# Side-chain requirements of an antibody Fv against a HicB-like antitoxin

The target is a bacterial HicB-like antitoxin domain-containing protein, with the sequence: MMNSRHLQYNVIFRPEPEGGFTALVPSLAGCISFGKDLSKAKEMIIDAIQGYLASLQKHGEPIPSDDENFVSSISIPKSLKAHYA

The starting binder is an antibody Fv, with the heavy and light sequences: VH: DVQLQESGPSLVKPSQTLSLTCSVTGDLITRDLWSWIRKFPGNRLEYMGYVWFNGGIYYNPSLKSRISITRDTSKNQYYLDLNSVTTEDTATYYCANDMRFYWGQGTLVTVSA VL: DIVLTQSPATLSVTPGNSVSLSCRASQSVNMRLHWYQQKSHESPRLLIKYADTRGSGIPSRFSGSGSGTDFTLSINSVETEDFGMYFCQQSRYILFTFGGGTKLEIK

Computed backbone of the complex, before any changes:
Amino acid sequence: MMNSRHLQYNVIFRPEPEGGFTALVPSLAGCISFGKDLSKAKEMIIDAIQGYLASLQKHGEPIPSDDENFVSSISIPKSLKAHYA
Amino acid sequence: DVQLQESGPSLVKPSQTLSLTCSVTGDLITRDLWSWIRKFPGNRLEYMGYVWFNGGIYYNPSLKSRISITRDTSKNQYYLDLNSVTTEDTATYYCANDMRFYWGQGTLVTVSA
Amino acid sequence: DIVLTQSPATLSVTPGNSVSLSCRASQSVNMRLHWYQQKSHESPRLLIKYADTRGSGIPSRFSGSGSGTDFTLSINSVETEDFGMYFCQQSRYILFTFGGGTKLEIK
């Protein structure tokens, strides 16, 4: 177990058709941000997490974390005959 | 084209449960953040609560004892139940997507004896 | 809860002139401040997201500025279609909150 003074949160970054990225934290319901590029989106979601956690603390609600999990992407070949969304 | 449509009764008696449906077309409620927001007479807007793409929910603490938000992903609908209503719950109720900023048309619900 | 105070409550303007609407937060919301327009019998429409970024399809006469606790929506050369209610909304702290609104009306 790492003795860290940091909490870990997994973040999903979604490119938007009009440009930029939406960022969201699945374990924190309603924790979202946007940035014009990936670097800005990361900066903005960090700030969103901080505000979110401050709200939970103020309300006396449990603080979740993603310390015991990680997320990875796995590639699967597409079928030539299938329609993928 | 994404469309959100609120439906339900326009008149509810005090002490009853106000129940509304948001029907979503053109997008999936298993994505983004989907909320219930109301506008009182006098133009005050209030977030009531929301459901997250993965089913997580958060309620306005002031409503927590009376509110329930649920969803049916097979129908692409989410729902509001507000128990024990009073005349102070008279408002226009909106469903909305807070990540893409889409709003439904709104439905006026009057709570009156 | 974070209180957003909008001023003025009512703003009278002659079309063609420019105006600024104010929103002040009770504590810092950083850049997580959004502006909406709502005309009579319509749903709110996003104008500005994250303090300074125009929503899709919003005319360039609308602009937003500020950070922290003090925010401004500017409308350059007001058009007759711009009259209605304007609301600010914060999304740094849950649950999200709205300001009390500014009514923009013809002078």

Numbering runs sequentially along each chain, without an antibody scheme. The site spans target strands bearing R14, L24, I32, S33 and F34, a loop containing P26, A29 and G30, and a helical face that includes M44, D47, G51 and S55. The heavy chain mainly covers the strands and loop, while the light chain reaches from S33 and F34 across the helix.

All structures and binding effects described here are computed predictions, not experimental observations. Each variant is built on and compared with the reference, the best design so far.

## 1. Light M31Q, L95P and F96W

In CDR-L1, light M31 grazes target M44. In CDR-L3, light L95 has no steady contact and light F96 just reaches target G30. The variant ranks higher and becomes the reference.

Light Q31 now brushes target K40, light P95 target H59, and light W96 target G30 and I32, while heavy Y58 loses target E61. Such faint contacts do not explain the gain. Proline may stiffen the loop and tryptophan may fill space, but neither is tested alone.

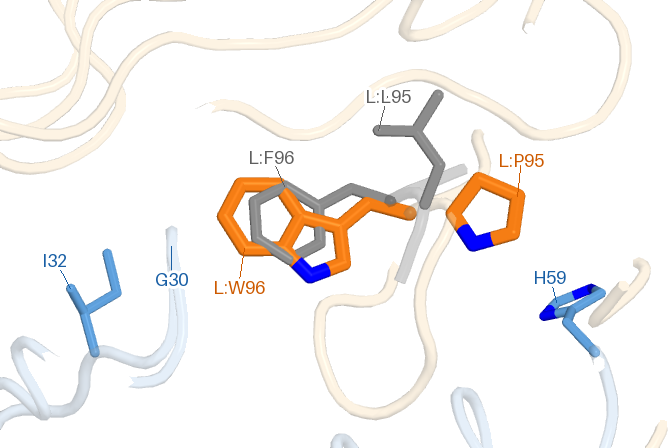
Light F96W and L95P near target G30, I32 and H59, with old side chains in gray, new ones in orange and target residues in blue. The close-ups each come from a single predicted structure, whose polar contacts are dashed; the description keeps to bonds found in a majority of the models.

## 2. Light R92P

Light R92, in CDR-L3, lies against target D47 and G51 and forms a salt bridge with D47. Its replacement is predicted to be damaging.

Proline contacts target A48 instead, and neighbouring light Y93 loses target A54. The likely cost is the loss of a long, positive side chain beside the acidic helix residue, although proline may also distort the loop.

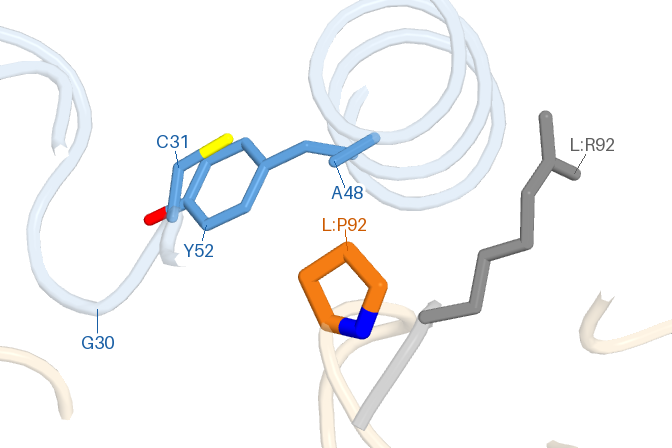
Light R92P near target G30, C31, A48 and Y52, with the old binder laid onto the new pose.

## 3. Heavy F53W and I57L, light Y50G

In CDR-H2, heavy F53 rests on target L24 and P26, and heavy I57 skims target A29. Light Y50, in CDR-L2, covers target S33, F34 and M44. This combination ranks far lower.

Heavy W53 trades target L24 for I12, heavy L57 changes little, and light G50 makes no steady contact. Heavy W52 also loses its hydrogen bond to the target P26 backbone. A displaced CDR-H2 and an uncovered F34 could both contribute.

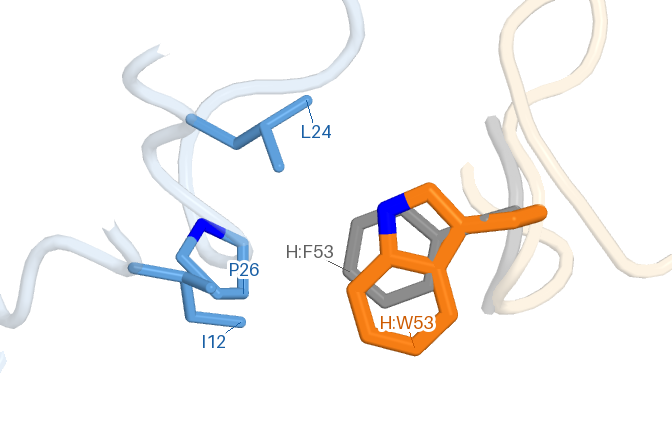
Heavy F53W beside target I12, L24 and P26.

## 4. Heavy R100K

Heavy R100, in CDR-H3, forms a salt bridge with target E16 but also sits near the like charge of target R14. The substitution is predicted to be harmless but no improvement, so the reference stays.

Lysine remains near R14 and loses the bridge, which suggests that pairing with E16 contributes little.

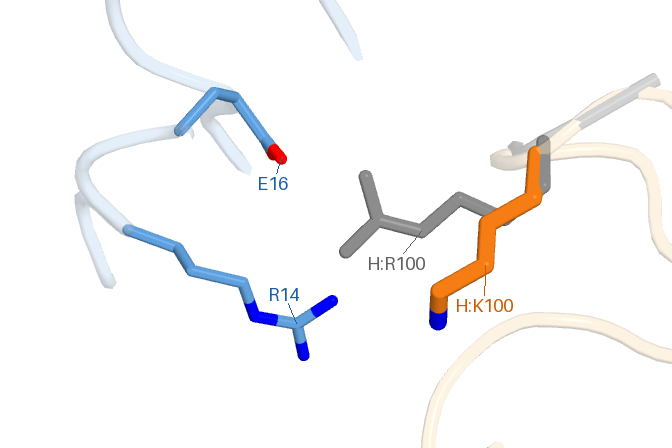
Heavy R100K with target R14 and E16.

## 5. Light Y50R

Here the tyrosine lying over target S33, F34 and M44 is replaced on its own. The rank is essentially unchanged, and the substitution is not retained.

Arginine keeps only the F34 contact, amid small rearrangements elsewhere. Its long chain and flat guanidinium group can lie against an aromatic ring, so it may stand in adequately for tyrosine.

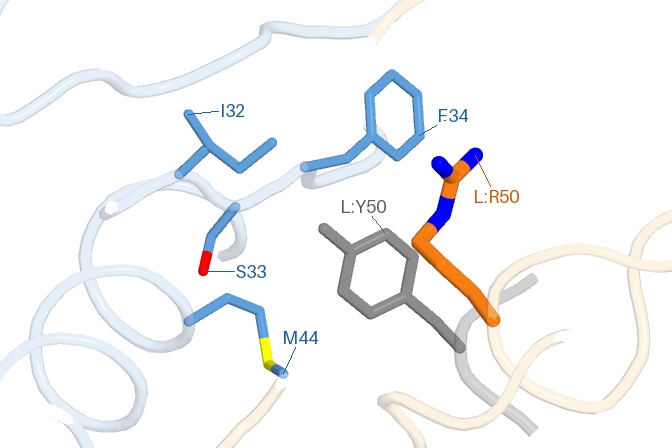
Light Y50R near target I32, S33, F34 and M44.

## 6. Heavy Y50P and N54R, light Y50W

Heavy Y50, in CDR-H2, contacts target A29 and G30 and hydrogen-bonds to the A29 backbone. Heavy N54 bonds to the target P26 backbone, and light Y50 covers target S33, F34 and M44. Together the substitutions are predicted to be very harmful.

Heavy P50 has no steady contact, heavy R54 leans on P26 without bonding, and light W50 keeps only F34. Since light R50 tolerates the same reduced contact, the heavy-chain changes are the likelier cause, possibly through the lost backbone bonds or a proline-disturbed fold.

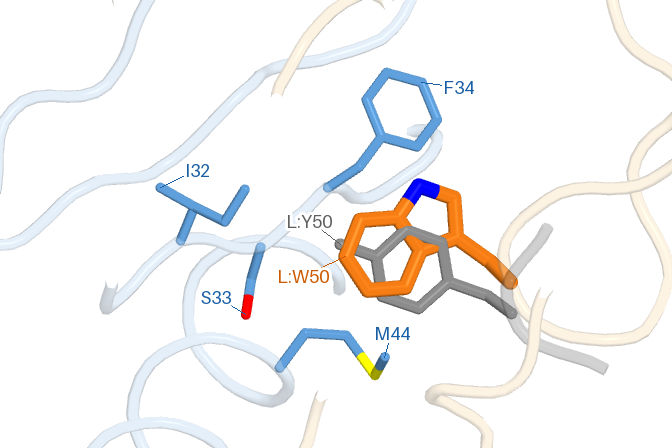
Light Y50W near target I32, S33, F34 and M44.

## 7. Heavy D32W and R100S, light Y50N

Heavy D32, in CDR-H1, pairs with target R14, and heavy R100 with target E16. Light Y50 again starts over target S33, F34 and M44. The variant ranks lower than the reference.

Heavy W32 spreads across target R14, T22 and L24, heavy S100 has no steady contact, and light N50 only grazes F34 and M44. The added hydrophobic surface apparently fails to offset the losses, of which the R14 salt bridge and the cover on F34 seem the most relevant.

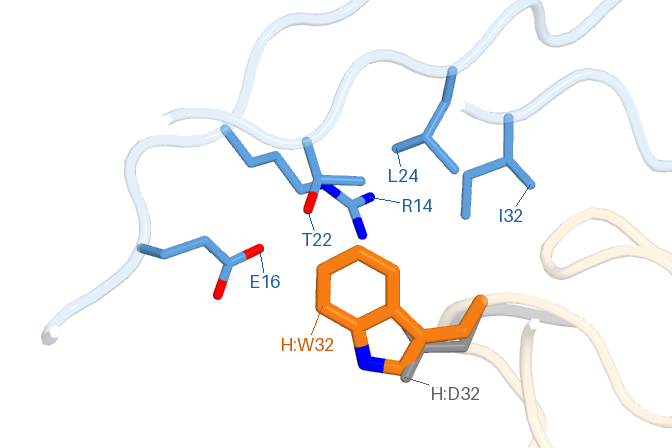
Heavy D32W among target R14, E16, T22, L24 and I32.

## 8. Heavy F53N, light N30V and R32W

Heavy F53 sits on target L24 and P26. In CDR-L1, light N30 hydrogen-bonds to target D47. Light R32 forms a salt bridge with D47, touches target A48, and bonds to target S33 and the I32 and M44 backbones. The predicted damage from these substitutions is severe.

Heavy N53 hardly reaches L24, and light V30 hardly reaches D47. Light W32 contacts S33, M44, D47 and A48 but keeps only the I32 bond. The exchange looks doubly unsuitable, putting nonpolar groups beside a carboxylate and a small polar group over a hydrophobic patch.

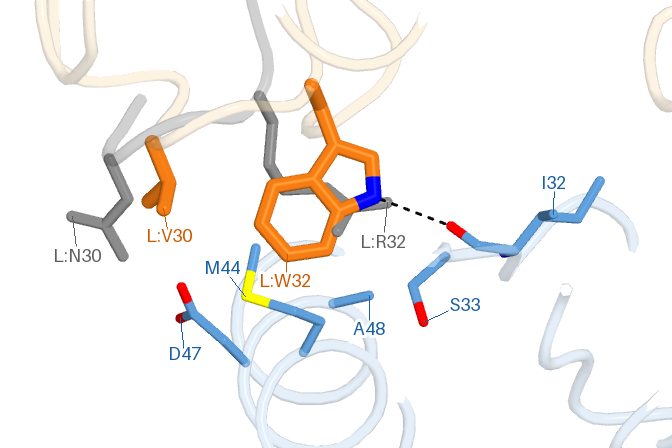
Light R32W and N30V with target I32, S33, M44, D47 and A48.

## 9. Heavy W52T, N54M and M99Q

Heavy W52, in CDR-H2, spans target L24, P26, A29, G30 and I32 and bonds to the V25 and P26 backbones. Heavy N54 also bonds to P26, while heavy M99, in CDR-H3, contacts target I32. The result ranks much lower.

Heavy T52 retains only A29, heavy M54 touches P26 without bonding, and heavy Y50 loses its hold on the loop. Heavy Q99 gains a hydrogen bond to target T22. Removing the broad indole ring is the most plausible cause, although it is not isolated.

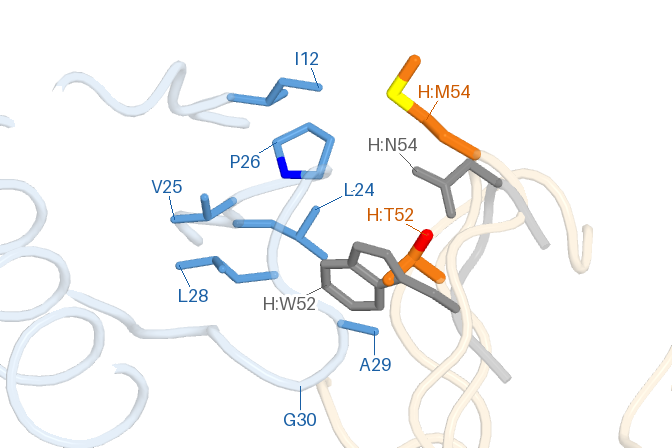
Heavy W52T and N54M beside target L24, V25, P26, A29 and G30.

## 10. Heavy D98G, light Q31R and Y93R

Heavy D98, in CDR-H3, has marginal contact with target I32, as does light Q31 with target K40. Light Y93, in CDR-L3, lies on target G51 and A54. The set is predicted to be harmful.

Neither heavy G98 nor light R31 makes steady contact. Light R93 keeps the tyrosine's contacts and adds a bond to target S55, but light R32 loses its bridge to target D47 and light Y50 loses target F34. These indirect losses may outweigh the new bond.

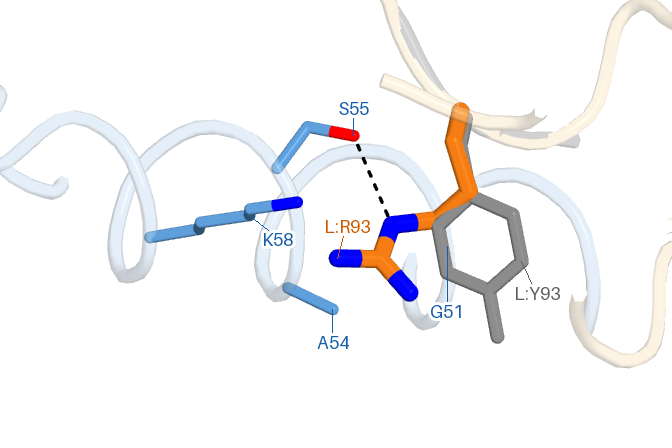
Light Y93R with target G51, A54, S55 and K58.

## 11. Heavy F53L, light Y93L and P95M

Heavy F53 covers target L24 and P26, light Y93 covers target G51 and A54, and light P95 brushes target H59. The variant falls far below the reference in rank.

Heavy L53 scarcely reaches L24, light L93 keeps only G51, and light M95 has no steady contact. Heavy N54 also loses its bond to P26. Both leucines cover less than the rings they replace, suggesting that shape matters alongside hydrophobicity, though losing the proline may contribute.

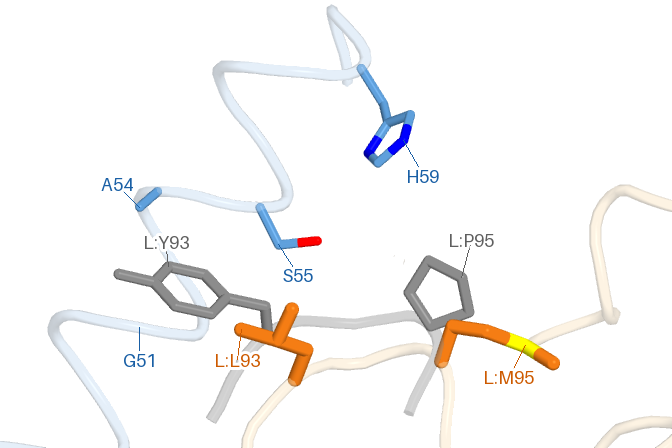
Light Y93L and P95M near target G51, A54, S55 and H59.

## 12. Light R32H

Light R32 reaches between strand and helix, bonding to target S33 and the I32 and M44 backbones, touching A48 and pairing with D47. Histidine here is predicted to be advantageous, and this variant becomes the reference.

Light H32 hydrogen-bonds to S33 and D47 and fits against M44 and A48. Adjacent light Q31 gains a bond to target K40 and contact with M44. A compact polar ring probably suits this space better than arginine, while light R92 still supplies a counter-charge for D47.

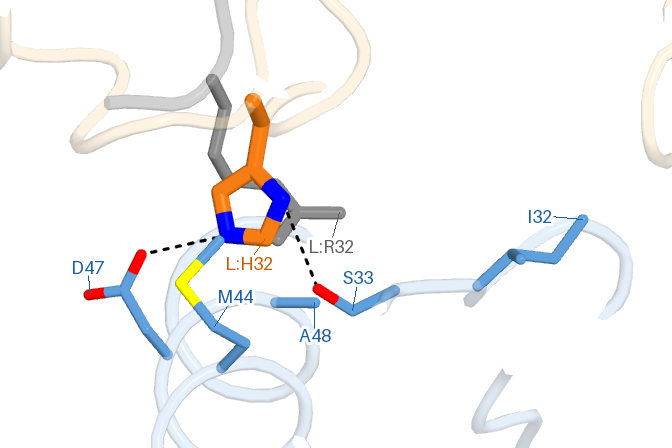
Light R32H with target I32, S33, M44, D47 and A48.

## 13. Light Y50F, T53V and I94N

In CDR-L2, light Y50 contacts target S33 and F34, and light T53 contacts F34. Light I94, in CDR-L3, rests on target Y52 and S55 and bonds to S55 through its backbone. The substitutions are predicted to be tolerated, without displacing the reference.

Light F50 keeps the tyrosine's contacts, light V53 adds target K36, and light N94 retains only the backbone bond. Unless gains and losses cancel, the hydroxyl groups at 50 and 53 and the hydrophobic side chain at 94 appear dispensable.

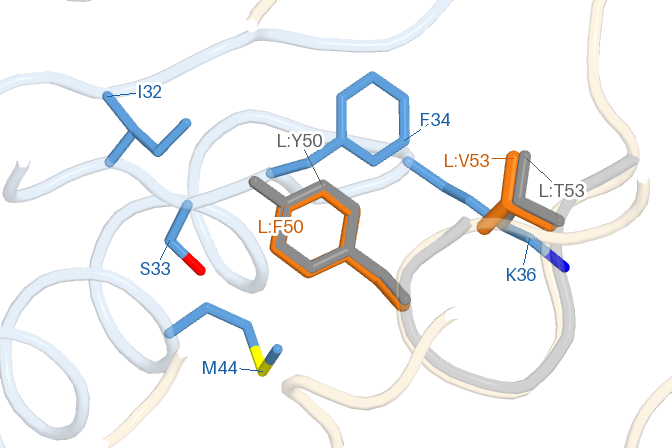
Light Y50F and T53V near target S33, F34, K36 and M44.

## 14. Heavy M99I

Heavy M99 lies against target I32 on the hydrophobic strand surface. With isoleucine the design ranks about the same, so methionine stays.

Heavy I99 contacts both I32 and L24, but heavy L33 loses I32 and heavy F53 loses L24. Coverage of the patch seems to be redistributed without increasing.

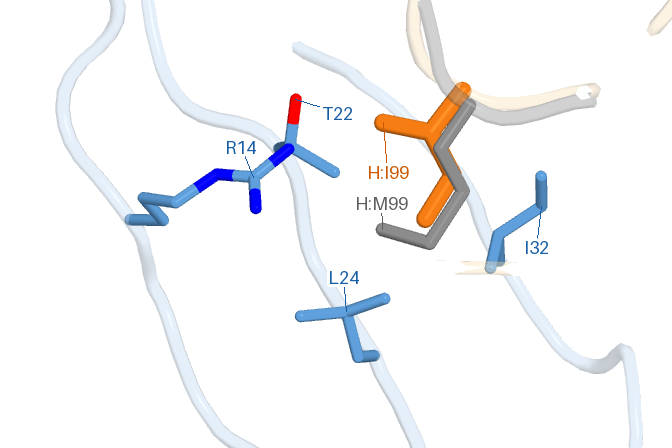
Heavy M99I near target R14, T22, L24 and I32.

## 15. Light K49E, Y50L and R92Y

The framework residue light K49 pairs with target E18 and touches target F34. Light Y50 covers target S33 and F34, and light R92 contacts target G51 and pairs with D47. This variant is predicted to be highly damaging.

Light E49 only skims F34, and light L50 contacts F34 and M44. Light Y92 lies along D47, A48 and G51 without a salt bridge, and light H32 loses its S33 bond. Removing the positive partners of both E18 and D47 offers a likely explanation.

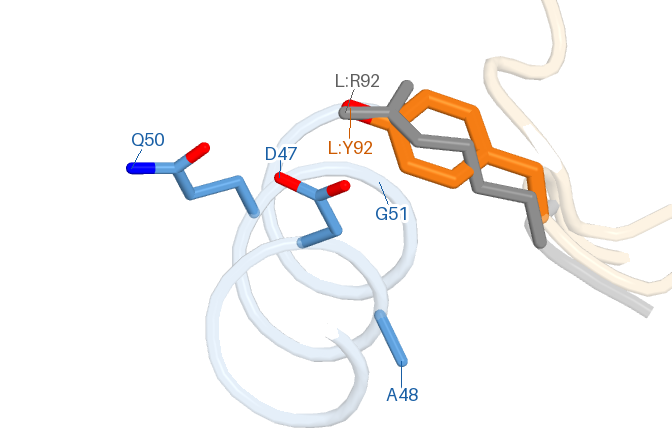
Light R92Y beside target D47, A48, Q50 and G51.

## 16. Light H32Y, R92P and I94A

Light H32 bonds to target S33 and D47, light R92 pairs with D47, and light I94 rests on target Y52 and S55. Replacing all three ranks far lower.

Light Y32 contacts S33 and M44 and bonds to the M44 backbone, but loses both histidine bonds. Light P92 touches A48, and light A94 keeps only its backbone bond. R92P is unfavorable alone in variant 2, and a further loss at D47 probably compounds it, despite a new bond from light Y93.

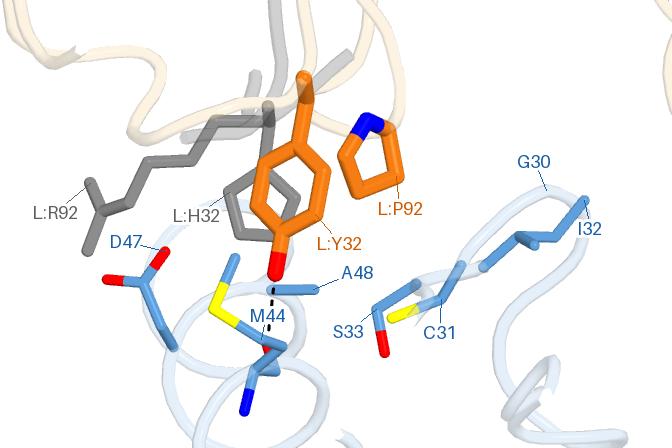
Light H32Y and R92P near target S33, M44, D47 and A48.

## 17. Light Y50D, R92S and I94R

Light Y50 lies over target S33 and F34, light R92 over target D47 and G51, and light I94 over target Y52 and S55. The combined effect is predicted to be harmful.

Light D50 contacts only M44, and light S92 loses the D47 bridge. Light R94 keeps the backbone bond, adds a hydrogen bond to Y52 and pairs with target E61. These gains apparently cannot compensate for the weakened contacts at D47 and F34.

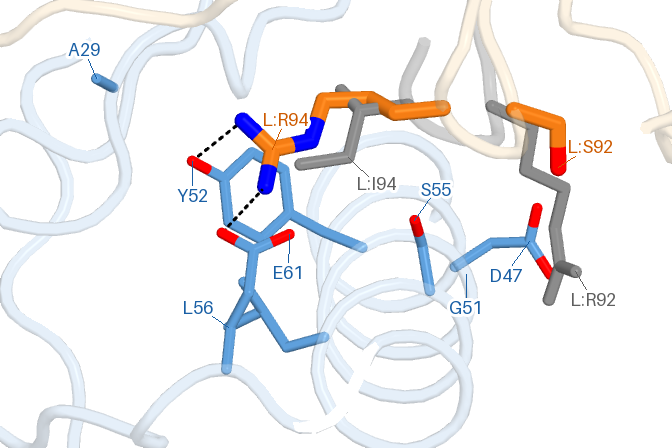
Light I94R and R92S near target D47, G51, Y52, S55 and E61.

## 18. Heavy G56N

Heavy G56, in CDR-H2, has only glancing contact with target A29. The substitution leaves the rank much as it is and is not adopted.

Asparagine makes the same marginal contact, as expected for a peripheral position with room for a side chain.

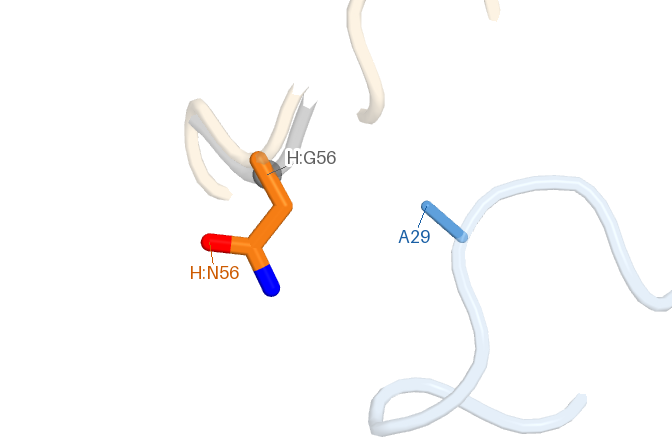
Heavy G56N beside target A29.

## The resulting design

The best design is variant 12, which carries light M31Q, R32H, L95P and F96W with an unchanged heavy chain. It ranks far higher than the start, and its interface is predicted with confidence.

Its sequences are: VH: DVQLQESGPSLVKPSQTLSLTCSVTGDLITRDLWSWIRKFPGNRLEYMGYVWFNGGIYYNPSLKSRISITRDTSKNQYYLDLNSVTTEDTATYYCANDMRFYWGQGTLVTVSA VL: DIVLTQSPATLSVTPGNSVSLSCRASQSVNQHLHWYQQKSHESPRLLIKYADTRGSGIPSRFSGSGSGTDFTLSINSVETEDFGMYFCQQSRYIPWTFGGGTKLEIK

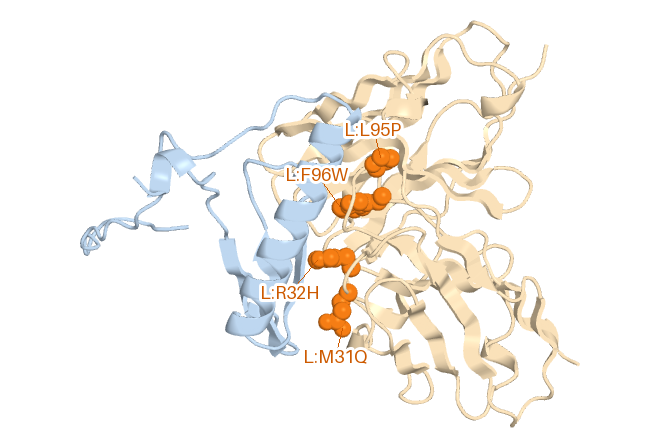
The final complex, with the target in pale blue, the binder in pale orange and side chains that differ from the start as orange spheres.

## What the target favors

On the helical face, the predictions favor polar and positive partners for target D47. The clearest evidence comes from single substitutions: histidine outperforms arginine at light 32, linking target S33 and D47, and arginine outperforms proline at light 92. Every variant lacking light R92 ranks lower, as do the combinations with tryptophan or tyrosine at light 32. Light N30 and Q31 add hydrogen bonds to target D47 and K40, while light P95 and W96 are supported only jointly with Q31.

Over target L24, P26 and I32, the predictions favor heavy W52 and F53, with heavy N54 bonding to the loop backbone and methionine or isoleucine at heavy 99. Target F34 accepts tyrosine, phenylalanine or arginine at light 50. Heavy D32 and light K49 supply opposite charges to target R14 and E18. The case for keeping these residues rests largely on combined substitutions and is therefore less certain.

Heavy 56, heavy 100 and light 94 allow some variation. The changes to avoid are those that shrink the CDR-H2 aromatics, uncover target F34 or strip target D47 of its partners, since new contacts elsewhere do not make up for them in the predicted rankings.